Design review of a nanobody against a Roseovarius DUF1330 protein

The nanobody covers a surface of the Roseovarius DUF1330 domain-containing protein where a helical stretch lies beside beta strands. Hydrophobic side chains from both elements share this surface with polar and charged groups.

Target sequence: MGARAPHTASQPHQRLKKEVSMSTVMLSQITVKDPEKFQDYLGKSKSVAGRYGAELLYAGQVQDVLHGTPVAHRMIVMVRFPDRAALRGWFDDPEYKAIVPLREAASDQVLVAYSDAS

Starting nanobody: QVQLQESGGGLVQAGGSLRLSCAASGRTLGIFGAGWFRQAPGKEREFVAAINILINFTKYVDSVKGRFTISRDNSKNTVYLEMNSLKPEDTAVYYCGANNDPDAPLERPDEFDYWGQGTQVTVSS

Computed backbone of the complex, before any changes:
Amino acid sequence: MGARAPHTASQPHQRLKKEVSMSTVMLSQITVKDPEKFQDYLGKSKSVAGRYGAELLYAGQVQDVLHGTPVAHRMIVMVRFPDRAALRGWFDDPEYKAIVPLREAASDQVLVAYSDAS
Amino acid sequence: QVQLQESGGGLVQAGGSLRLSCAASGRTLGIFGAGWFRQAPGKEREFVAAINILINFTKYVDSVKGRFTISRDNSKNTVYLEMNSLKPEDTAVYYCGANNDPDAPLERPDEFDYWGQGTQVTVSS
């Protein structure tokens, strides 16, 4: 499928053999207000997102600010979806919308979608 | 893979204290939860305490609340269980568990992907 290996070609890097998988990464920047509700939200959200091929890439807290203005939220969650349509489908899914009140009770979040730079 | 090693168990008189350690090694990236379970002879593993490492959220079974404290050393990949006011009923093999899933409730053994070998805690009356 694209390069079988980690998406790098083993041949000269010409356009012929490169198969670019357009994927979408969602970055959530999060302040947790209620940890127990937030854990419940994560479970419910993951259940819905799984149907859209979502994959957790990273979750973590701000450790240190190396340069520039600090982000407002101290936790990030990065999730990859196969494409923008999958992410949009998840975000608009009635089951996900049903857990939005829990999301808002548990946290303040900014959710932003990013595309590959291809 | 992740390997977990418990230490700090032993024999102690009722009212005494012990501190258990659970050291993780191997590919520990993506471990979001850790917990302690205990098992007396002939019984199933019983939940004792857990911590969601990402959000620093802790849970305890009611019988140990106020006596036991779970904590983590961010720099050492180590989770601790500080046990105070120990009672004979706390006698068990204590197991450390860990999981890769930030959304796990962390109260049942099947929610943990990795387990240590266990350390014996014996509380004499």

Residues are numbered sequentially along each chain, without an antibody numbering scheme. The helical side of the target site comprises P35, E36, F38, Q39, L42, G43 and K46, and the strands supply V32, L56, Y58, A59, G60, Q61, M75 and V77. Every structure and binding outcome described here comes from computation rather than experiment.

In the starting nanobody, F32 of CDR1 rests on target L56 and A59. In CDR2, L54 lies against target A59 and M75 and makes a backbone hydrogen bond to Q61, I55 meets target P35, F38 and M75, and F57 covers target P35 and E36. In CDR3, D101 and D103 form salt bridges with target K46, D103 also touches target L42 and G43, and A104 makes a backbone hydrogen bond to target Q39. Each mutant is built from and compared with the reference, the best design so far, which is initially this starting nanobody.

The first mutant, D103F in CDR3, is predicted to bind better and becomes the reference. The aspartate's salt bridge with target K46 and its contact with G43 disappear, while the new ring lies against target L42, K46 and V77. Covering this nonpolar patch seems to be worth more than the lost charge pair, perhaps because binder D101 still pairs with the lysine. Elsewhere, binder N52 gains a hydrogen bond to target Q39, binder F57 also reaches that glutamine, and binder F32 loses touch with target L56.

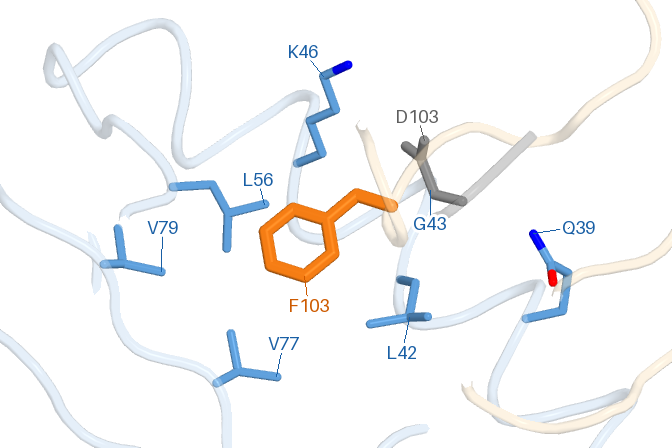
D103F is shown near target L42, G43, K46 and V77, with the old side chain in gray, the new one in orange and the target's residues in blue. The close-ups each come from a single predicted structure, whose polar contacts are dashed; the text goes by what most predictions agree on, which may be fewer bonds.

L54N in CDR2 brings a large predicted loss. The leucine sits against target A59, G60 and M75, with a backbone hydrogen bond to Q61, whereas the asparagine mutant cannot be placed reliably on the target. A polar amide is probably a poor substitute on this nonpolar stretch of strand, although there are no trustworthy new contacts to confirm that.

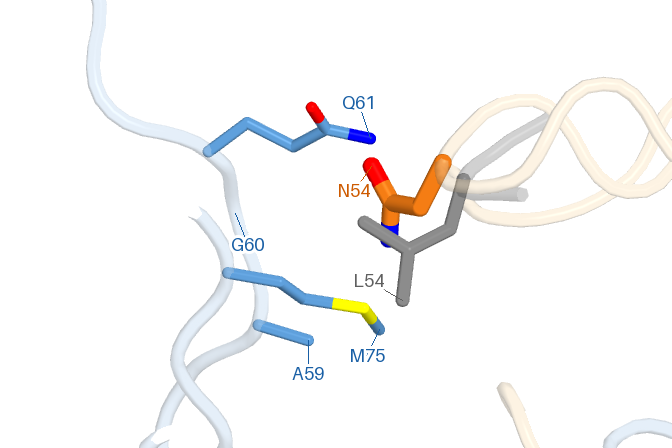
L54N is shown with target A59, G60, Q61 and M75.

With I55V, at the next position in CDR2, predicted affinity decreases. Isoleucine touches target P35, F38, Q39 and M75, but valine, shorter by a carbon, keeps only F38 and M75. Both side chains are hydrophobic and beta-branched, so reduced reach toward the helix is the likely cause.

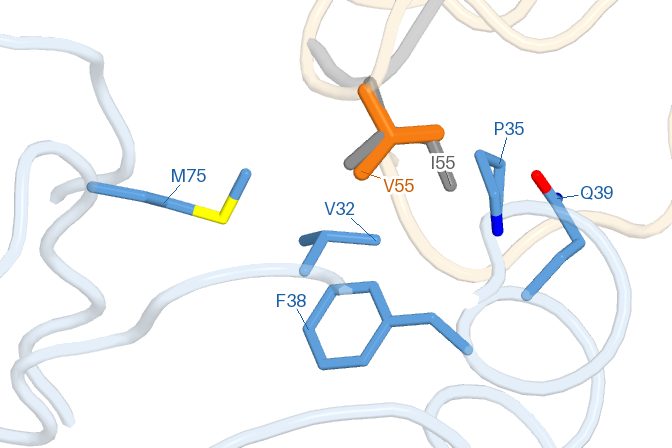
I55V is shown among target V32, P35, F38, Q39 and M75.

The next mutant combines F32Y, I55F and F57Y for a predicted gain, and all three edits enter the reference. Binder Y32 keeps the contact with target A59, adds a hydrogen bond to its backbone and reaches L56. Binder F55 retains the isoleucine's partners and extends to target V32 and L42. Binder Y57 covers target P35, E36 and Q39, just as phenylalanine does. The new hydrogen bond and the broader hydrophobic contact are both plausible contributors, but this mutant alone cannot divide the credit.

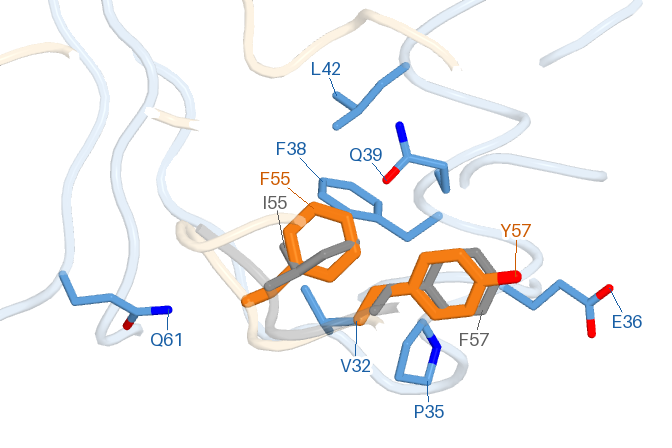
I55F and F57Y are shown with target V32, P35, E36, F38, Q39 and L42.

P109E in CDR3 leaves predicted affinity about the same and is not kept. Neither the proline nor the glutamate has a lasting contact with the target, which is consistent with a position that can take a charge without affecting the interface.

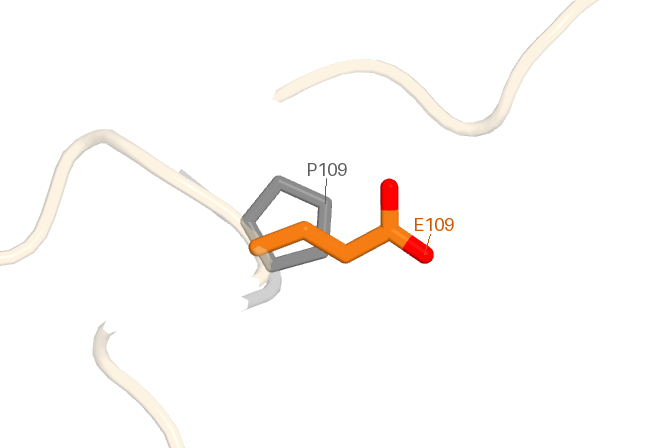
P109E is shown with no target residue close enough to draw.

F112Y, also in CDR3, is predicted to boost binding and is carried forward. Neither ring makes steady contact with the target. Elsewhere, binder L106 comes to rest on target Q39, and binder F55 loses its contact with target M75. The added hydroxyl may influence how the loop sits, but the contacts do not directly explain the gain.

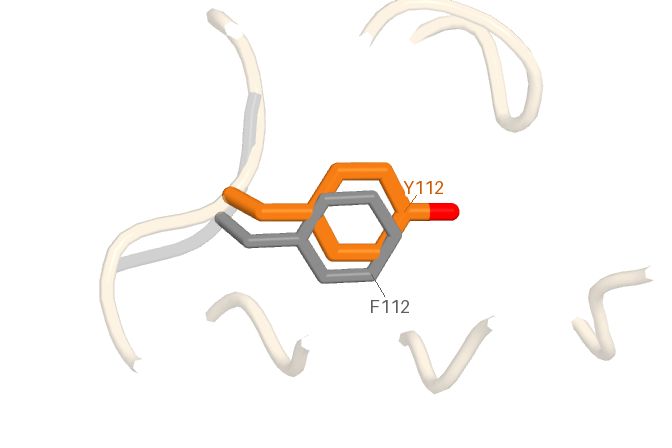
F112Y is shown without target residues, none being near enough to include.

The N52F mutant, in CDR2, is expected to be a much weaker binder. Asparagine forms a hydrogen bond with target Q39, while phenylalanine can only lean against that residue. The position appears to need a small polar partner for the glutamine, though the lost hydrogen bond and the added bulk cannot be separated as causes.

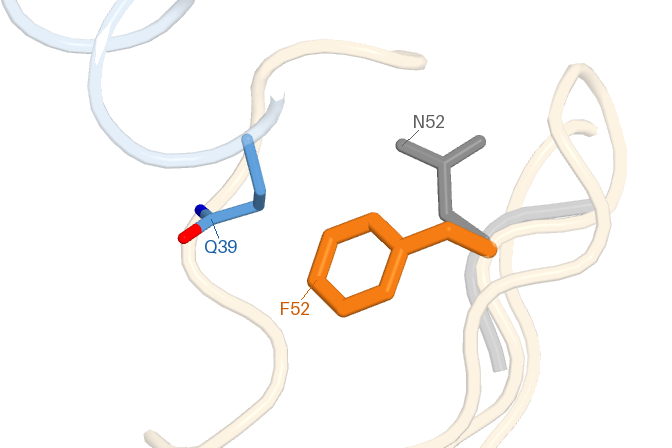
N52F is shown beside target Q39.

P102F in CDR3 makes little difference to predicted binding, so the reference keeps its proline. That proline touches only target L56, whereas phenylalanine reaches target F38, L42, A59, M75 and V77. Binder Y32 also picks up target L56, and binder F103 picks up target V79. These contacts do not account for the flat result. One possibility is that losing proline's backbone constraint offsets the extra packing, and in any case more contact does not guarantee a predicted gain.

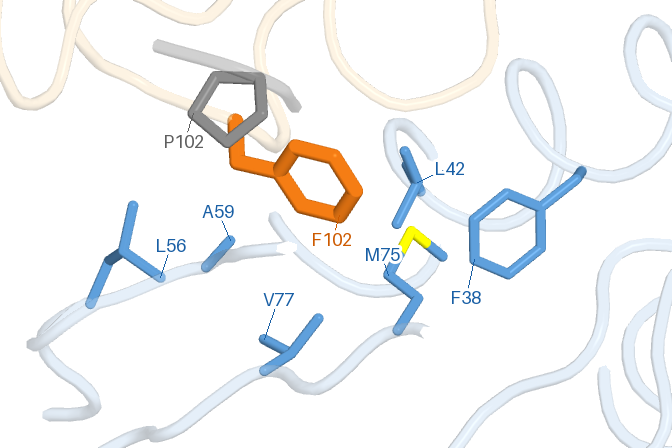
P102F is shown among target F38, L42, L56, A59, M75 and V77.

Together, G30S, F55I and N100L are predicted to diminish binding, and none is kept. Binder position 30 in CDR1 has no persistent target contact as either glycine or serine. In CDR3, N100 likewise has none, and its leucine replacement only grazes target L56. The clearest change is at binder position 55, where isoleucine gives up target V32, Q39 and L42, keeps P35 and F38, and gains M75. That makes F55I the likeliest cause, although the other edits could affect loop shape.

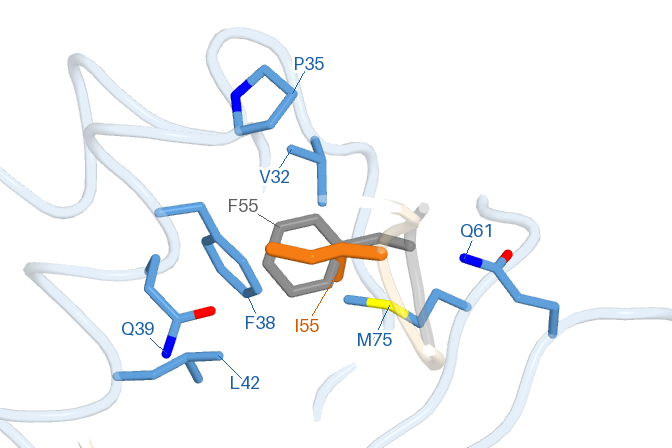
F55I is shown with target V32, P35, F38, Q39, L42 and M75.

Predicted affinity decreases with D101E in CDR3. Both acids lie against target K46 and form a salt bridge with it, and binder F55 even regains target M75, so the contacts offer no clear explanation. The longer, more flexible glutamate may make the same charge pair with less favorable geometry.

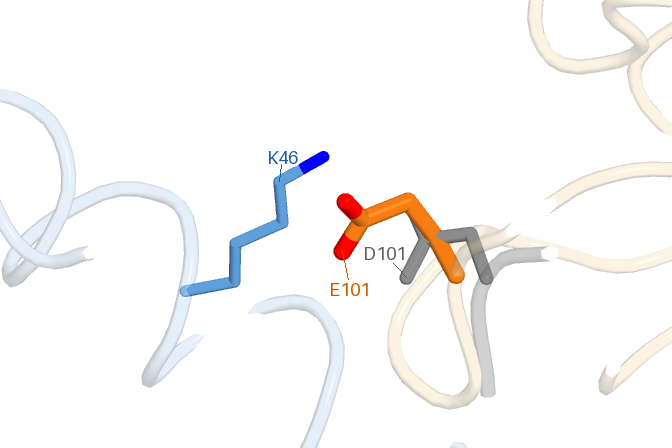
D101E is shown beside target K46.

The R108G mutant, in CDR3, is predicted to bind about as well as the reference and is not adopted. Neither arginine nor glycine engages the target consistently, suggesting that the long, positively charged side chain contributes little to recognition.

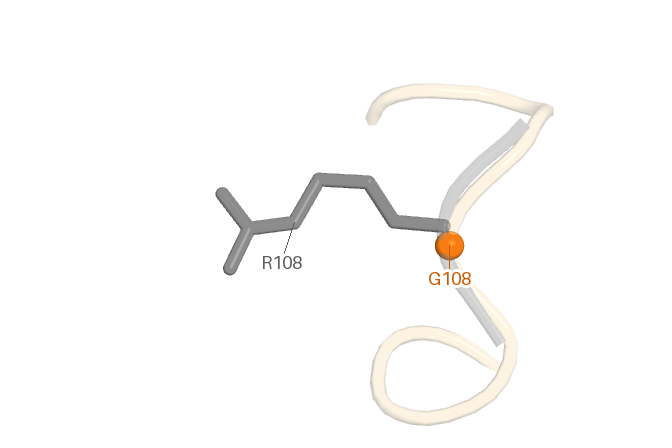
R108G is shown with no target residue within drawing range.

Combining F55M, Y57R and A104R produces a large predicted loss. In the reference, binder F55 and Y57 cover the target surface around P35, and binder A104 makes its backbone hydrogen bond to target Q39. The mutant has no dependable bound arrangement to compare with these. Removing both aromatic rings could be responsible, as could introducing bulky, charged arginines, and no single edit can be assigned the blame.

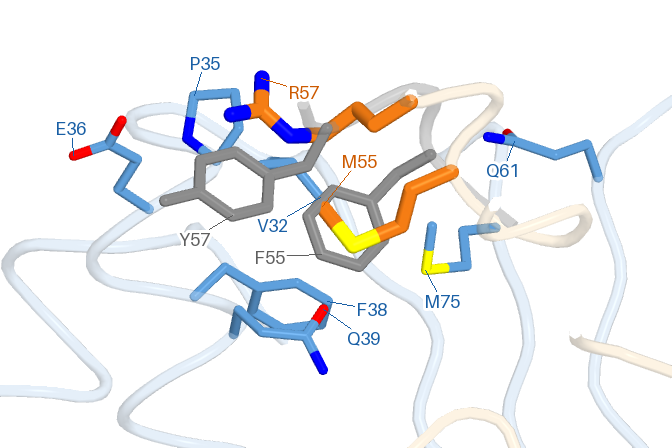
F55M and Y57R are shown with target V32, P35, E36, F38, Q39 and M75.

On its own, F55I is predicted to bind worse. Isoleucine again touches target P35, F38 and M75 but misses V32, Q39 and L42, and a new contact between binder Y32 and target L56 does not make up the difference. This mutant isolates the value of phenylalanine at position 55. Taken with I55V, it suggests that this part of the target favors the hydrophobic side chain with the greater reach: phenylalanine over isoleucine, and isoleucine over valine.

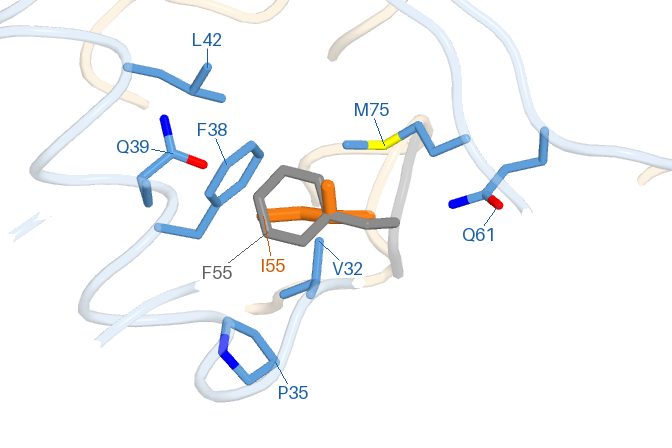
F55I is shown among target V32, P35, F38, Q39, L42, Q61 and M75.

F103Q in CDR3 gives a predicted loss. Glutamine stays against target L42 and K46 but lacks the ring's contact with V77. Binder F55 regains target M75 and binder P102 adds a backbone hydrogen bond to target Q39, without compensating. Both aspartate and glutamine fare worse than phenylalanine here, which supports the inference that a nonpolar ring spanning helix and strand suits the position.

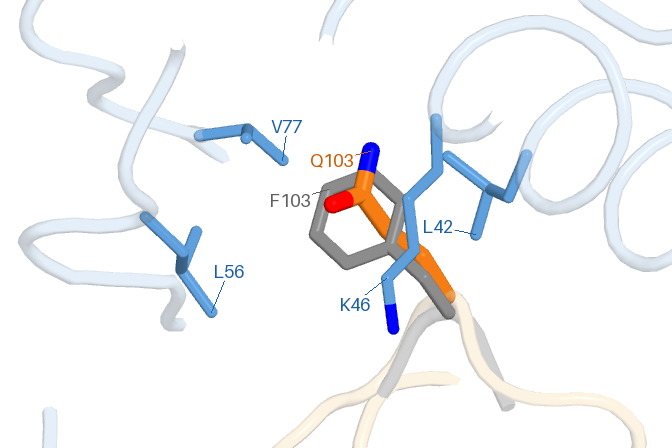
F103Q is shown with target L42, K46, L56 and V77.

With Y32I in CDR1, the nanobody is expected to be a weaker binder. Tyrosine rests on target A59 and hydrogen bonds to its backbone, while isoleucine has no hydroxyl and hardly reaches that residue. Here too, binder F55 gains target M75 and binder P102 gains a backbone hydrogen bond to target Q39. The loss probably reflects a looser hold on the strand, through the missing ring, the missing hydrogen bond or both.

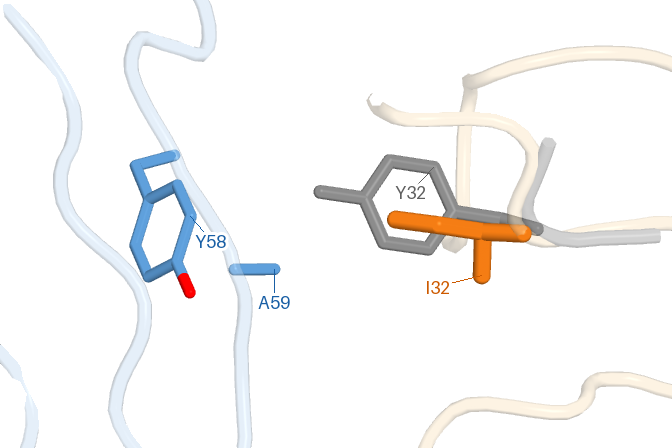
Y32I is shown beside target Y58 and A59.

A mutant carrying Y32H, P102F and F103W shows essentially no change in predicted affinity, and the reference stands. Binder H32 keeps the contact with target A59 but not the hydrogen bond. Binder F102 adds target L42, A59 and V77 to the proline's contact with L56. Binder W103 stays on target L42 and K46 while exchanging V77 for target A54 and L56, and binder F55 regains target M75. The edits may each be tolerated, or their gains and losses may cancel.

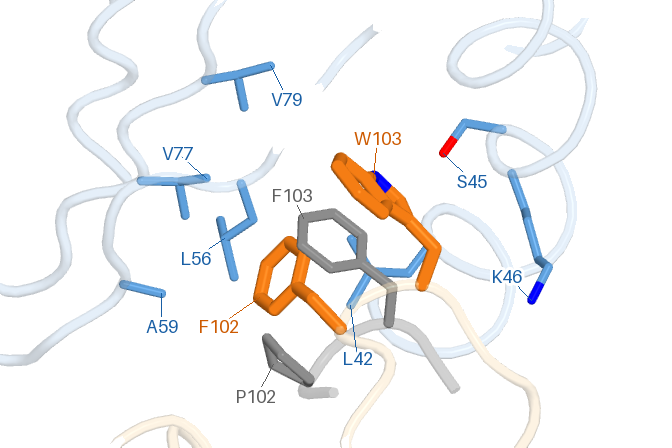
P102F and F103W are shown with target L42, K46, L56, A59 and V77.

Y57Q in CDR2 is predicted to diminish binding sharply. Tyrosine lies across target P35, E36 and Q39, and with glutamine in its place the modelled complex has no reliable orientation. Aromatic rings often stack well on proline, and both phenylalanine and tyrosine make these contacts, so loss of the ring is a reasonable explanation.

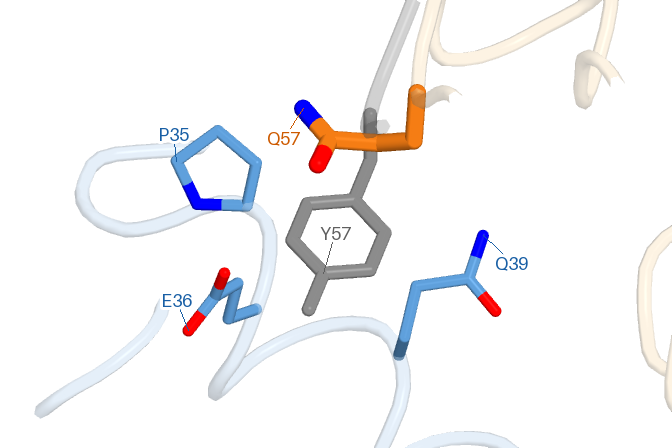
Y57Q is shown with target P35, E36 and Q39.

The best design overall is the reference established by F112Y, which carries F32Y, I55F, F57Y, D103F and F112Y. It is predicted to bind far better than the starting nanobody, and its interface is modelled with confidence.

Final nanobody: QVQLQESGGGLVQAGGSLRLSCAASGRTLGIYGAGWFRQAPGKEREFVAAINILFNYTKYVDSVKGRFTISRDNSKNTVYLEMNSLKPEDTAVYYCGANNDPFAPLERPDEYDYWGQGTQVTVSS

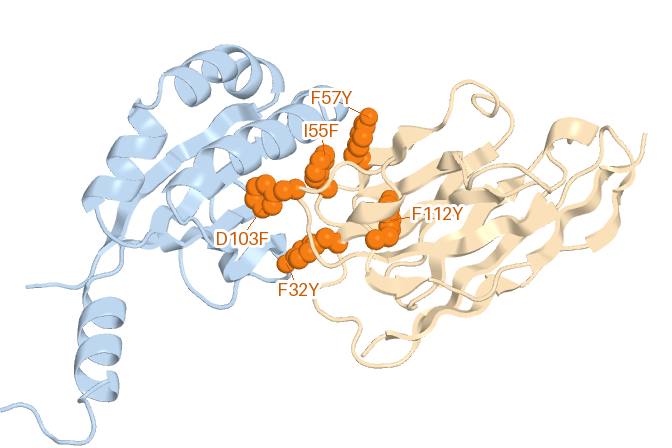
The whole final complex is shown with the target in pale blue, the binder in pale orange and the side chains that differ from the start as orange spheres.

Against this target, the predictions favor aromatic side chains along the helix and where it meets the strands. Binder position 55 does best with phenylalanine, which reaches target V32, P35, F38, Q39 and L42. Position 57 favors a ring over target P35 and E36, although tyrosine is never compared with phenylalanine in isolation. Position 103 favors phenylalanine against target L42, K46 and V77, even at the cost of a salt bridge. On the strands, the favored binder residues are L54, against target A59, G60 and M75, and Y32, with its hydrogen bond to the backbone of target A59.

The predictions also favor keeping particular polar partners: binder N52 and the backbone of A104 for target Q39, and the short acid D101 for target K46. Binder Y112 is favored too, for reasons the contacts leave open. The single edits most worth avoiding are L54N, Y57Q and N52F, followed by smaller aliphatic residues at 55, isoleucine at 32, aspartate or glutamine at 103 and glutamate at 101. Extra bulk at binder position 102 and the edits tried at 108 and 109 offer no predicted gain.